Engineer: The target is a bacterial phage gp6-like head-tail connector protein.

Target sequence: MAAELLTLEQAKNYLRVSYDEDDEEISGLILTAKAYIDSCVGTRYKDKANYENDEEYEKGRRIAALLLKKIVSDMYEVRSTTVGSNTKTDNITKTILDKLANVGA

Starting minibinder: SSSFFSSSSPIIKLLLFAYLIYLLHYYIINGDEEKVKEMIEKIKELRASIGLKEEVENIINKFKEEFGEDFVEMFN

In silico complex, binder last:
């Protein structure tokens, strides 16, 4: 495994968590988010040999890290504040689609 | 065609595609209509430039499973 895309300490800093009680859970979210990314885009982005040069590899790593941070942040916030996230997403999606359709009409 | 997207490797384009789709969901949840419109346009433009048809469809199917069919229809 290459260097980590997001360490526990980096994640805690991004989430603004200064206490340790959630360390095990945040570490688990990082692993879950990594698996999710792999299931979406495959694993080739992890191997430097699949890139044209080191600069392209580093760009790929930065994009993957952005996605990882975003997913971890959302999972951490949702777990602490919201139940039934699919229902909320459905309602908001329909509202925005209605607004976009009206603008295009 | 965007020269930015044409100069990036296909792997980078796939990562960016997944990232933009995830951001679309984030902006929908937060009710940011301007960013939602912006993401949809960028996602459609990027999708046209990737050329990895099977990998692109796999990403769309994963987001359909996670966020629902109505969500992925926004950028079809």
């Amino acid at each position: 495994m290459a260097a980590e895309l997001l360490t526990l300490e980096q994640a805690k800093n991004y989430l603004r968590v200064s206490y340790d009680e959630d360390d095990e859970e945040i570490s688990g979210l990082i692993l879950t988010a990594k698996a999710y990314i792999d299931s979406c885009v495959g694993t080739r982005y992890k191997d430097k040999a699949n890139y044209e040069n080191d600069e392209e590899y580093e760009k790929g790593r930065r994009i993957a890290a952005l996605l990882l941070k975003k997913i971890v942040s959302d999972m951490y916030e949702v777990r602490s504040t919201t139940v039934g996230s699919n229902t909320k997403t459905d309602n908001i999606t329909k509202t925005i689609l209605d607004k976009l359709a009206n603008v295009g009409a | 065609s965007s020269s930015f997207f044409s100069s990036s490797s296909p792997i980078i384009k796939l990562l960016l595609f997944a990232y933009l789709i995830y951001l679309l969901h984030y902006y929908i949840i937060n009710g940011d209509e301007e960013k939602v419109k912006e993401m949809i346009e960028k996602i459609k433009e990027l999708r046209a430039s990737i050329g990895l048809k099977e990998e692109v469809e796999n990403i769309i199917n994963k987001f359909k499973e996670e966020f629902g069919e109505d969500f992925v229809e926004m950028f079809n």

Analyst: Every structure here is computed, so each effect on binding is a prediction, not a measurement.

Engineer: The first step is A18L+I28R+K62A. What happens?

Analyst: A predicted loss, so the starting design remains the incumbent. In the binder's first helix, Leu18 reaches target Ile37, Cys40, Val41 and Leu67, where alanine hardly made contact. However, Arg28 gives up target Thr93, and Ala62 loses target Ser39 and Cys40. Those losses may outweigh the added packing.

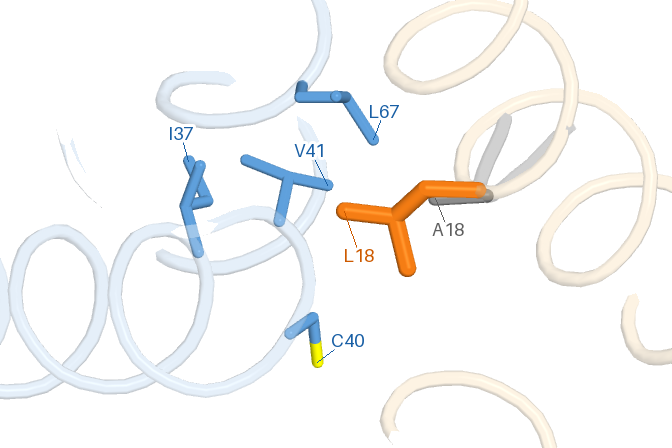
A18L beside target Ile37, Cys40, Val41 and Leu67, with the old binder overlaid on the new pose (old side chain gray, new orange, target residues blue). Throughout, dashed lines are the polar contacts of just the one model drawn; some don't hold up in repeat predictions, and the text doesn't count them.

Engineer: What about A18L+Y19L?

Analyst: The modelled interface improves, and both replacements enter the incumbent. Leu18 rests against target Cys40 and Leu67. Leu19 keeps the tyrosine's contacts with target Leu66 and Leu67 and adds Ile63. Leucines plausibly suit this nonpolar surface, though neither can take the credit alone.

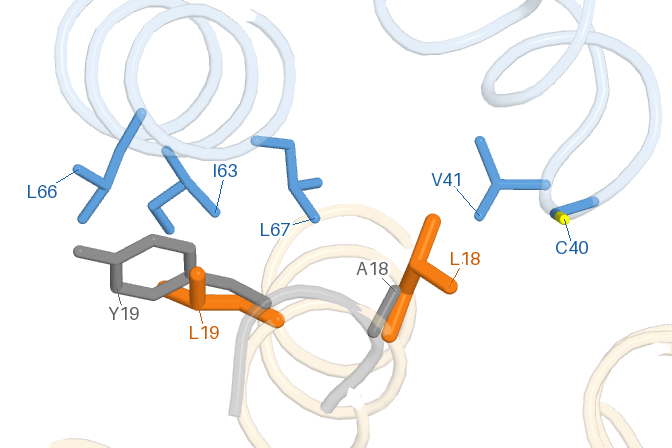
Y19L and A18L with target Cys40, Val41, Ile63, Leu66 and Leu67.

Engineer: How does I11V+L19I compare with that?

Analyst: It is expected to be a much weaker binder. Val11, early in the first helix, retains target Arg44, Tyr45 and Tyr51 but loses Asn50. Ile19 loses target Leu66, and the binder shifts. These replacements look conservative, but length and branching may matter as much as hydrophobicity.

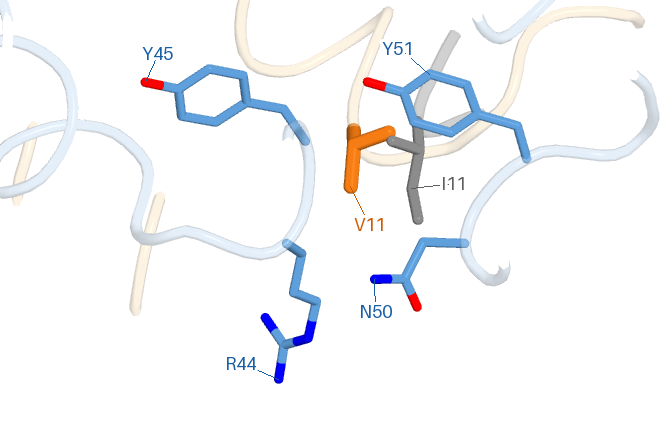
I11V with target Arg44, Tyr45, Asn50 and Tyr51.

Engineer: And S9R+L18V+F63Y?

Analyst: A large predicted loss. Arg9, in the loop before the first helix, gains a hydrogen bond to the backbone of target Asn50. But Val18 trades target Cys40 for Val41, and binder Asn58 loses its backbone bond to target Ser39. Binder position 63 only grazes target Tyr36 either way. Weaker anchoring around Ser39 and Cys40 may be the cost.

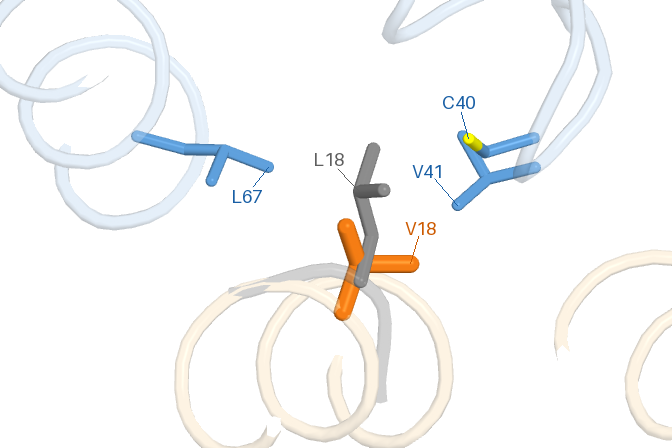
L18V with target Cys40, Val41 and Leu67.

Engineer: What does L15N+N58H+I59F do?

Analyst: The modelled interface deteriorates sharply, leaving no reliable pose. In the incumbent, Leu15 lies against target Tyr45, Gly60 and Ile63, a poor setting for a polar amide. In the binder's third helix, Asn58 bonds to the backbone of target Ser39 and Cys40, and Ile59 touches Cys40. Disturbing any of these could be responsible.

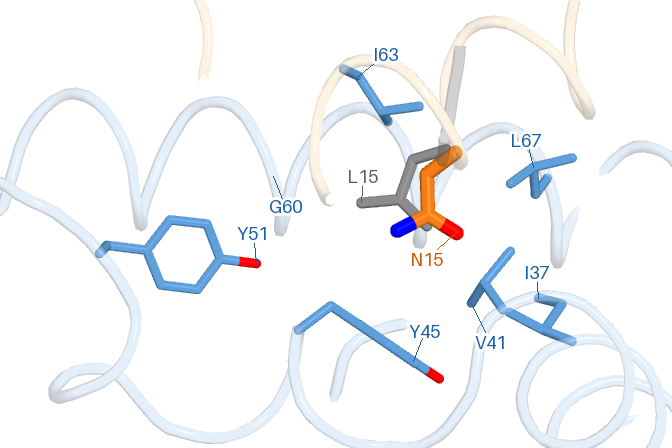
L15N overlaid on the earlier pose, near target Val41, Tyr45, Gly60 and Ile63.

Engineer: Suppose we take I11F+L15W.

Analyst: That is far less likely to bind, by the model, and its placement is uncertain. Ile11 had nestled among target Arg44, Tyr45, Asn50 and Tyr51, with Leu15 one helical turn along. Two aromatic rings may be too bulky for that space.

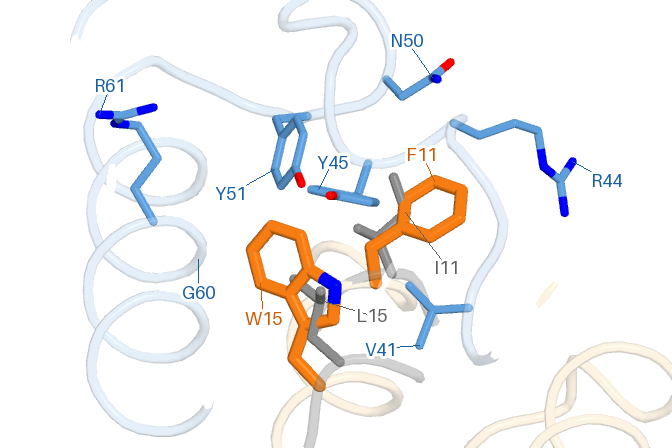
L15W and I11F with target Arg44, Tyr45, Asn50, Tyr51 and Gly60.

Engineer: Where does L19W+G31V+K62L land?

Analyst: At a large predicted loss, with no dependable pose. Tryptophan may not fit where Leu19 met target Ile63, Leu66 and Leu67. Leu62 cannot make the lysine's hydrogen bond to target Ser39, and Val31 could strain a binder loop whose glycine only brushed the target.

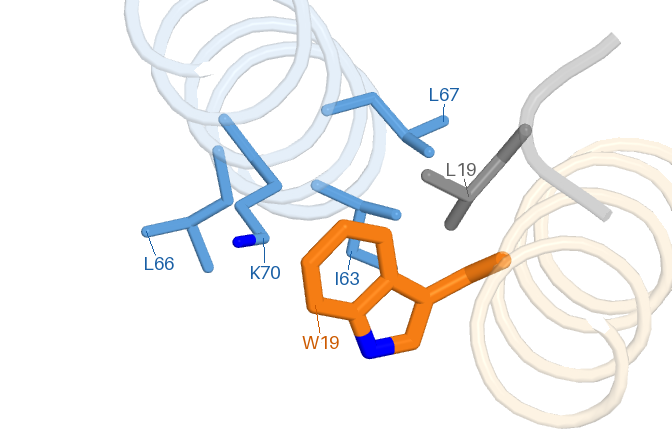
L19W with target Ile63, Leu66, Leu67 and Lys70.

Engineer: Next is F4S+L19F+I29K.

Analyst: It is predicted to diminish binding greatly. The binder moves, and Phe19 holds target Leu66 and Leu67 but misses Ile63, as the original tyrosine did. Ser4, in the opening loop, and Lys29, ending the first helix, lose only faint contacts. Binder Lys62 also drops its bond to target Ser39. The ring is a plausible cause, but it isn't isolated.

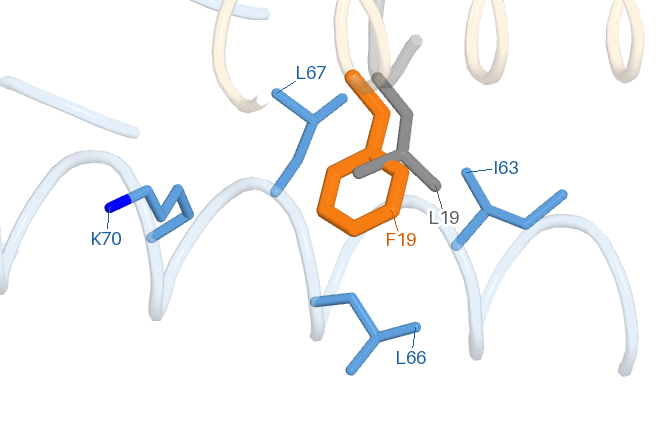
L19F with target Ile63, Leu66, Leu67 and Lys70.

Engineer: What follows from F4L+L14V+Y22S?

Analyst: Predicted binding is about level, so the incumbent stays. Ser22, in the first helix, surrenders the tyrosine's packing against target Lys70, Ile71 and Asp74. In a shifted pose, Leu4 gains target Lys59, Arg62, Ile63 and Val103, while Val14 keeps target Val41. Either the effects cancel or the ring contributes little.

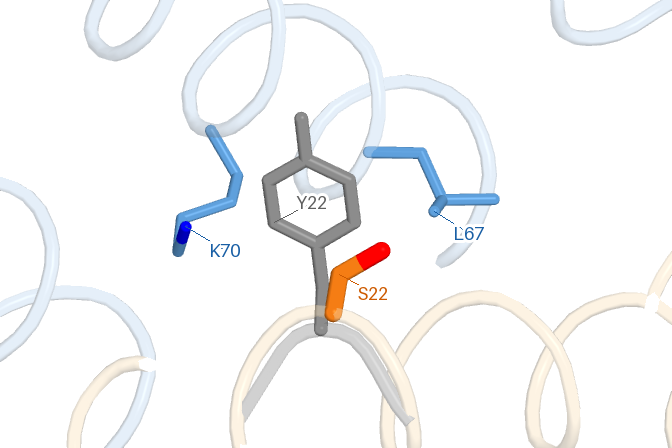
Y22S near target Leu67 and Lys70, with the old binder overlaid on the new pose.

Engineer: And L18E+L19I+N58T?

Analyst: The modelled interface deteriorates badly, and no pose is trustworthy. Glu18 would bring a charge to where leucine met target Cys40 and Leu67, which is probably costly. The step also alters the branching at binder position 19 and removes the amide of Asn58, so the blame can't be assigned.

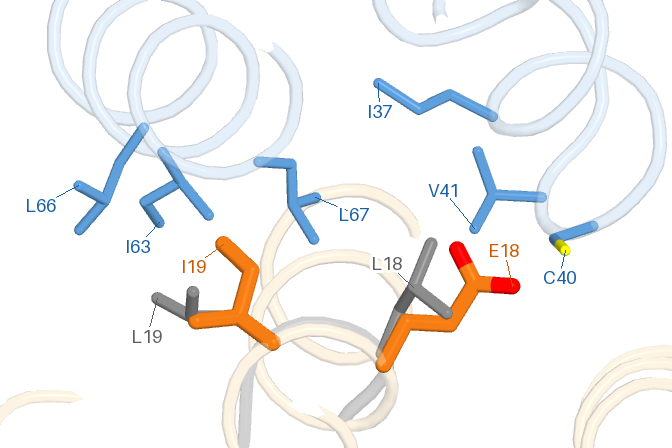
L18E and L19I overlaid on the earlier pose, near target Cys40, Val41, Ile63, Leu66 and Leu67.

Engineer: How does F4S+I29Q+I59S fare?

Analyst: It is expected to be a weaker binder. Ser59 exchanges packing on target Cys40 for a hydrogen bond to its backbone, while binder Asn58 and Lys62 both lose their bonds to target Ser39. Ser4 and Gln29 make no lasting contact. One new polar contact may not repay the disruption around it.

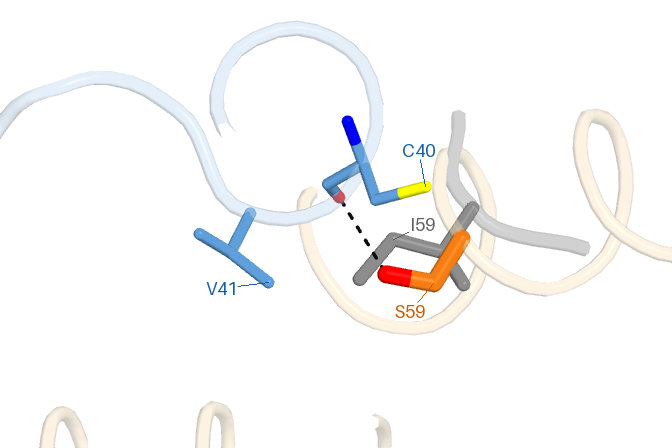
I59S with target Cys40 and Val41.

Engineer: Consider L14K+L18A+N58R.

Analyst: A large predicted loss. Lys14 scarcely reaches target Val41, which leucine had covered, and Ala18 gives up the packing on target Cys40 and Leu67. Arg58 lacks the asparagine's backbone hydrogen bonds. All three loosen contacts along one short stretch of the target, which probably explains the drop.

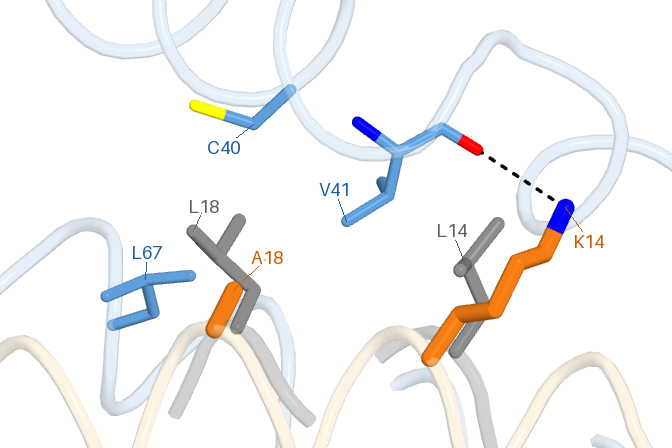
L18A and L14K with target Cys40, Val41 and Leu67.

Engineer: What about L16I+N58S?

Analyst: This is less likely to bind, by the model. Ile16, in the first helix, touches target Ile63 just as leucine did. Ser58, however, no longer bonds to the backbone of target Ser39 and Cys40. That is the likelier cause, since serine is polar but may be too short to reach.

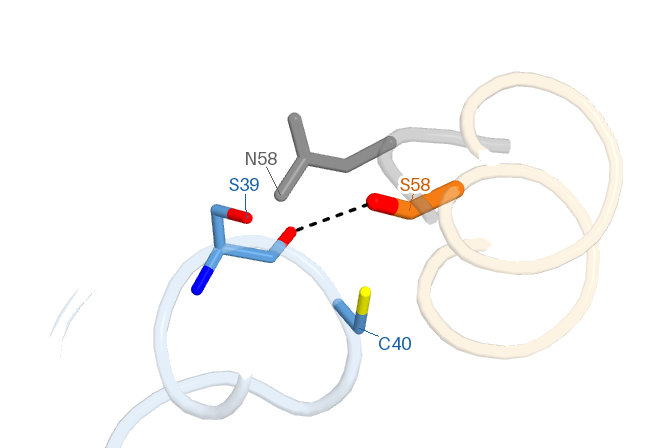
N58S with target Ser39 and Cys40.

Engineer: And Y22W+K62R?

Analyst: Essentially no predicted change, and neither replacement is kept. Trp22 retains target Lys70 and Ile71, adds Tyr36 and hydrogen-bonds to Asp74. Arg62 preserves the bond to target Ser39 and the contact with Cys40. A richer set of contacts need not mean stronger predicted binding.

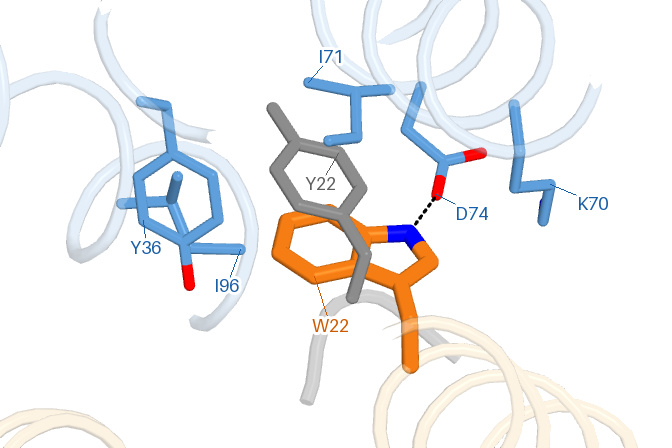
Y22W with target Tyr36, Lys70, Ile71 and Asp74.

Engineer: What does Y22E+I29K+E66K give?

Analyst: A predicted gain, and all three join the incumbent. Glu22 exchanges the ring's packing for a hydrogen bond to target Tyr36, despite sitting near the like charge of target Asp74. Lys29 has no stable contact, and Lys66, in the third helix, just skims Tyr36. Binder Tyr26 regains target Lys70, while binder Lys62 loses its bond to target Ser39. These mixed changes don't fully explain the gain.

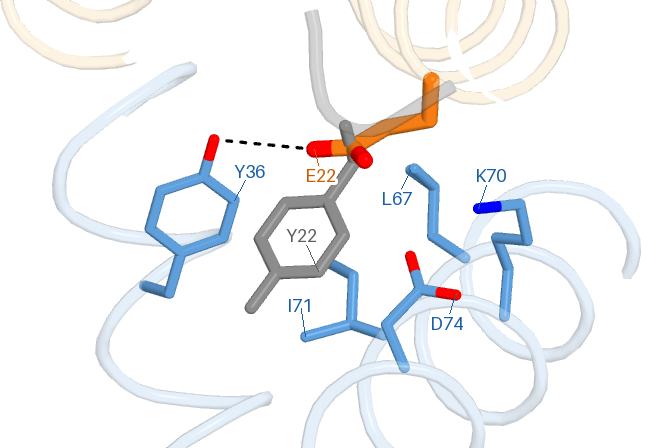
Y22E with target Tyr36, Leu67, Lys70, Ile71 and Asp74.

Engineer: From there, S8T+L19N+I59Y?

Analyst: It is predicted to diminish binding severely, with no credible pose. Asn19 would put a polar group against target Leu66 and Leu67, and Tyr59 may crowd target Cys40, where isoleucine fitted. Loop residue Ser8 hardly touched target Glu56, making its replacement a lesser suspect.

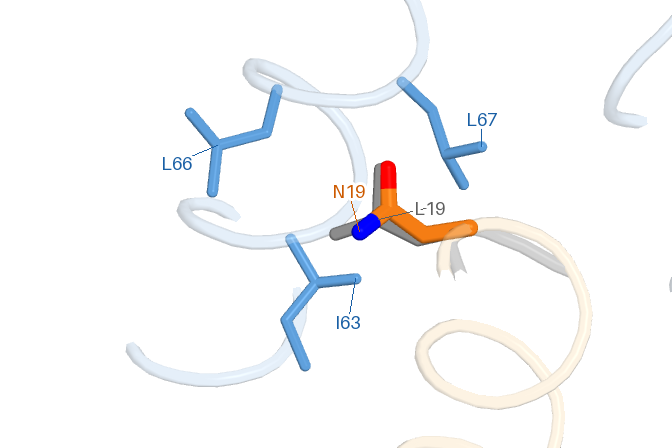
L19N overlaid on the earlier pose, near target Ile63, Leu66 and Leu67.

Engineer: How about I12L+L18N+Y26D?

Analyst: Far less likely to bind, by the model, which cannot place it reliably. Three first-helix contacts are at stake: Ile12 with target Tyr51, Glu56 and Lys59, Leu18 with target Cys40, Val41 and Leu67, and Tyr26 with target Lys70. A polar residue on the greasy patch under position 18 is a plausible cause, though the others may contribute.

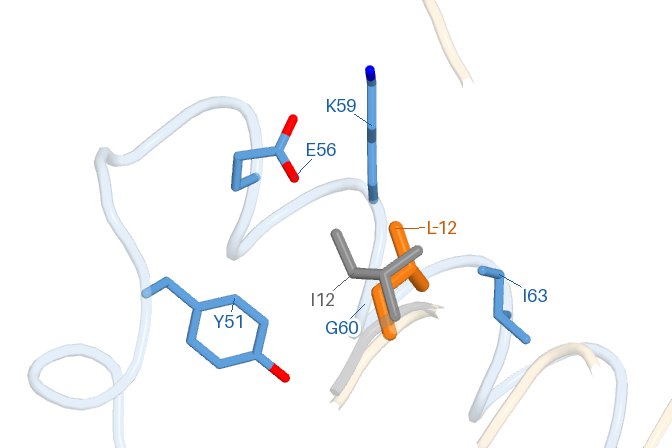
I12L overlaid on the earlier pose, near target Tyr51, Glu56, Lys59, Gly60 and Ile63.

Engineer: And Y26E+L52Y?

Analyst: The modelled interface deteriorates. Glu26 replaces packing on target Lys70 with a salt bridge, and binder Glu22 forms one there too. Tyr52, in a loop, leans on target Arg44, which leucine only grazed. But both glutamates now lie near target Asp74, so repulsion or the missing ring may outweigh those additions.

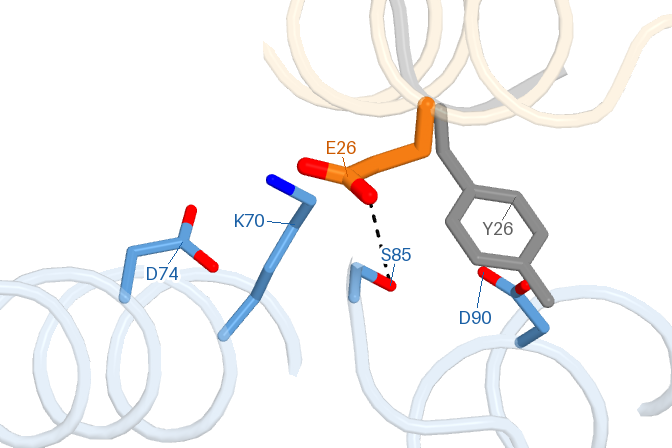
Y26E near target Lys70, Asp74, Ser85 and Asp90, with the old binder overlaid on the new pose.

Engineer: What happens with S8K+I12V+E41K?

Analyst: It is predicted to boost binding, and becomes the incumbent. Val12 keeps target Tyr51 and Lys59 but releases Glu56, which binder Ser9 now contacts. Binder Tyr26 moves from target Lys70 to Asp90. Lys8 only brushes Glu56, and Lys41, in the second helix, makes no persistent contact. Added positive charge might help near the target's acidic residues, but the contacts give no clear explanation.

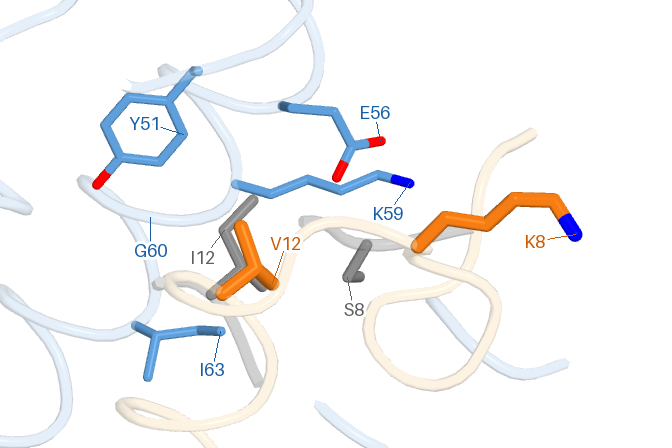
I12V and S8K near target Tyr51, Glu56, Lys59, Gly60 and Ile63, with the old binder overlaid on the new pose.

Engineer: Which design is best overall?

Analyst: That one, carrying S8K+I12V+A18L+Y19L+Y22E+I29K+E41K+E66K. It is expected to be a much stronger binder than the start, and its interface is modelled with confidence.

Final sequence: SSSFFSSKSPIVKLLLFLLLIELLHYYIKNGDEEKVKEMIKKIKELRASIGLKEEVENIINKFKEKFGEDFVEMFN

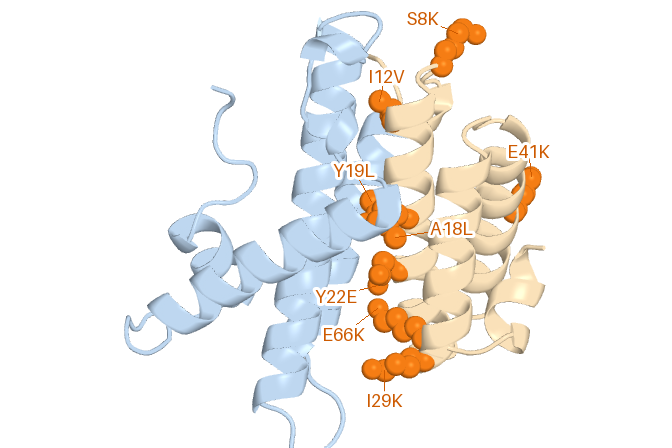
The whole final complex, with the target pale blue, the binder pale orange and the changed side chains as orange spheres.

Engineer: So what does this target want from a binder?

Analyst: The predictions favor a helix with a face of medium-sized aliphatic side chains, although every replacement was judged in combination. Binder Ile11 and Val12 meet the region around target Tyr51. Leu14, Leu15 and Leu18 cover target Val41 and its surroundings, Leu16 touches target Ile63, and Leu19 spans target Ile63, Leu66, Leu67, Ile96 and Leu100.

Around that core, they favor binder Asn58 bonding to the backbone of target Ser39 and Cys40, with Ile59 and a long basic residue at 62 alongside. Binder Phe4 settles between target Ile63 and Val103, and Tyr26 bonds to target Asp90. Binder position 22 appears tolerant, with glutamate reaching target Tyr36 in the best design.

The replacements to avoid are those that accompany predicted losses: aromatic rings at binder positions 11, 15, 19 or 59, polar or charged groups at 14, 15, 18 or 19, valine at 11 or 18, isoleucine at 19, acids at 26, and any tested substitute for Asn58.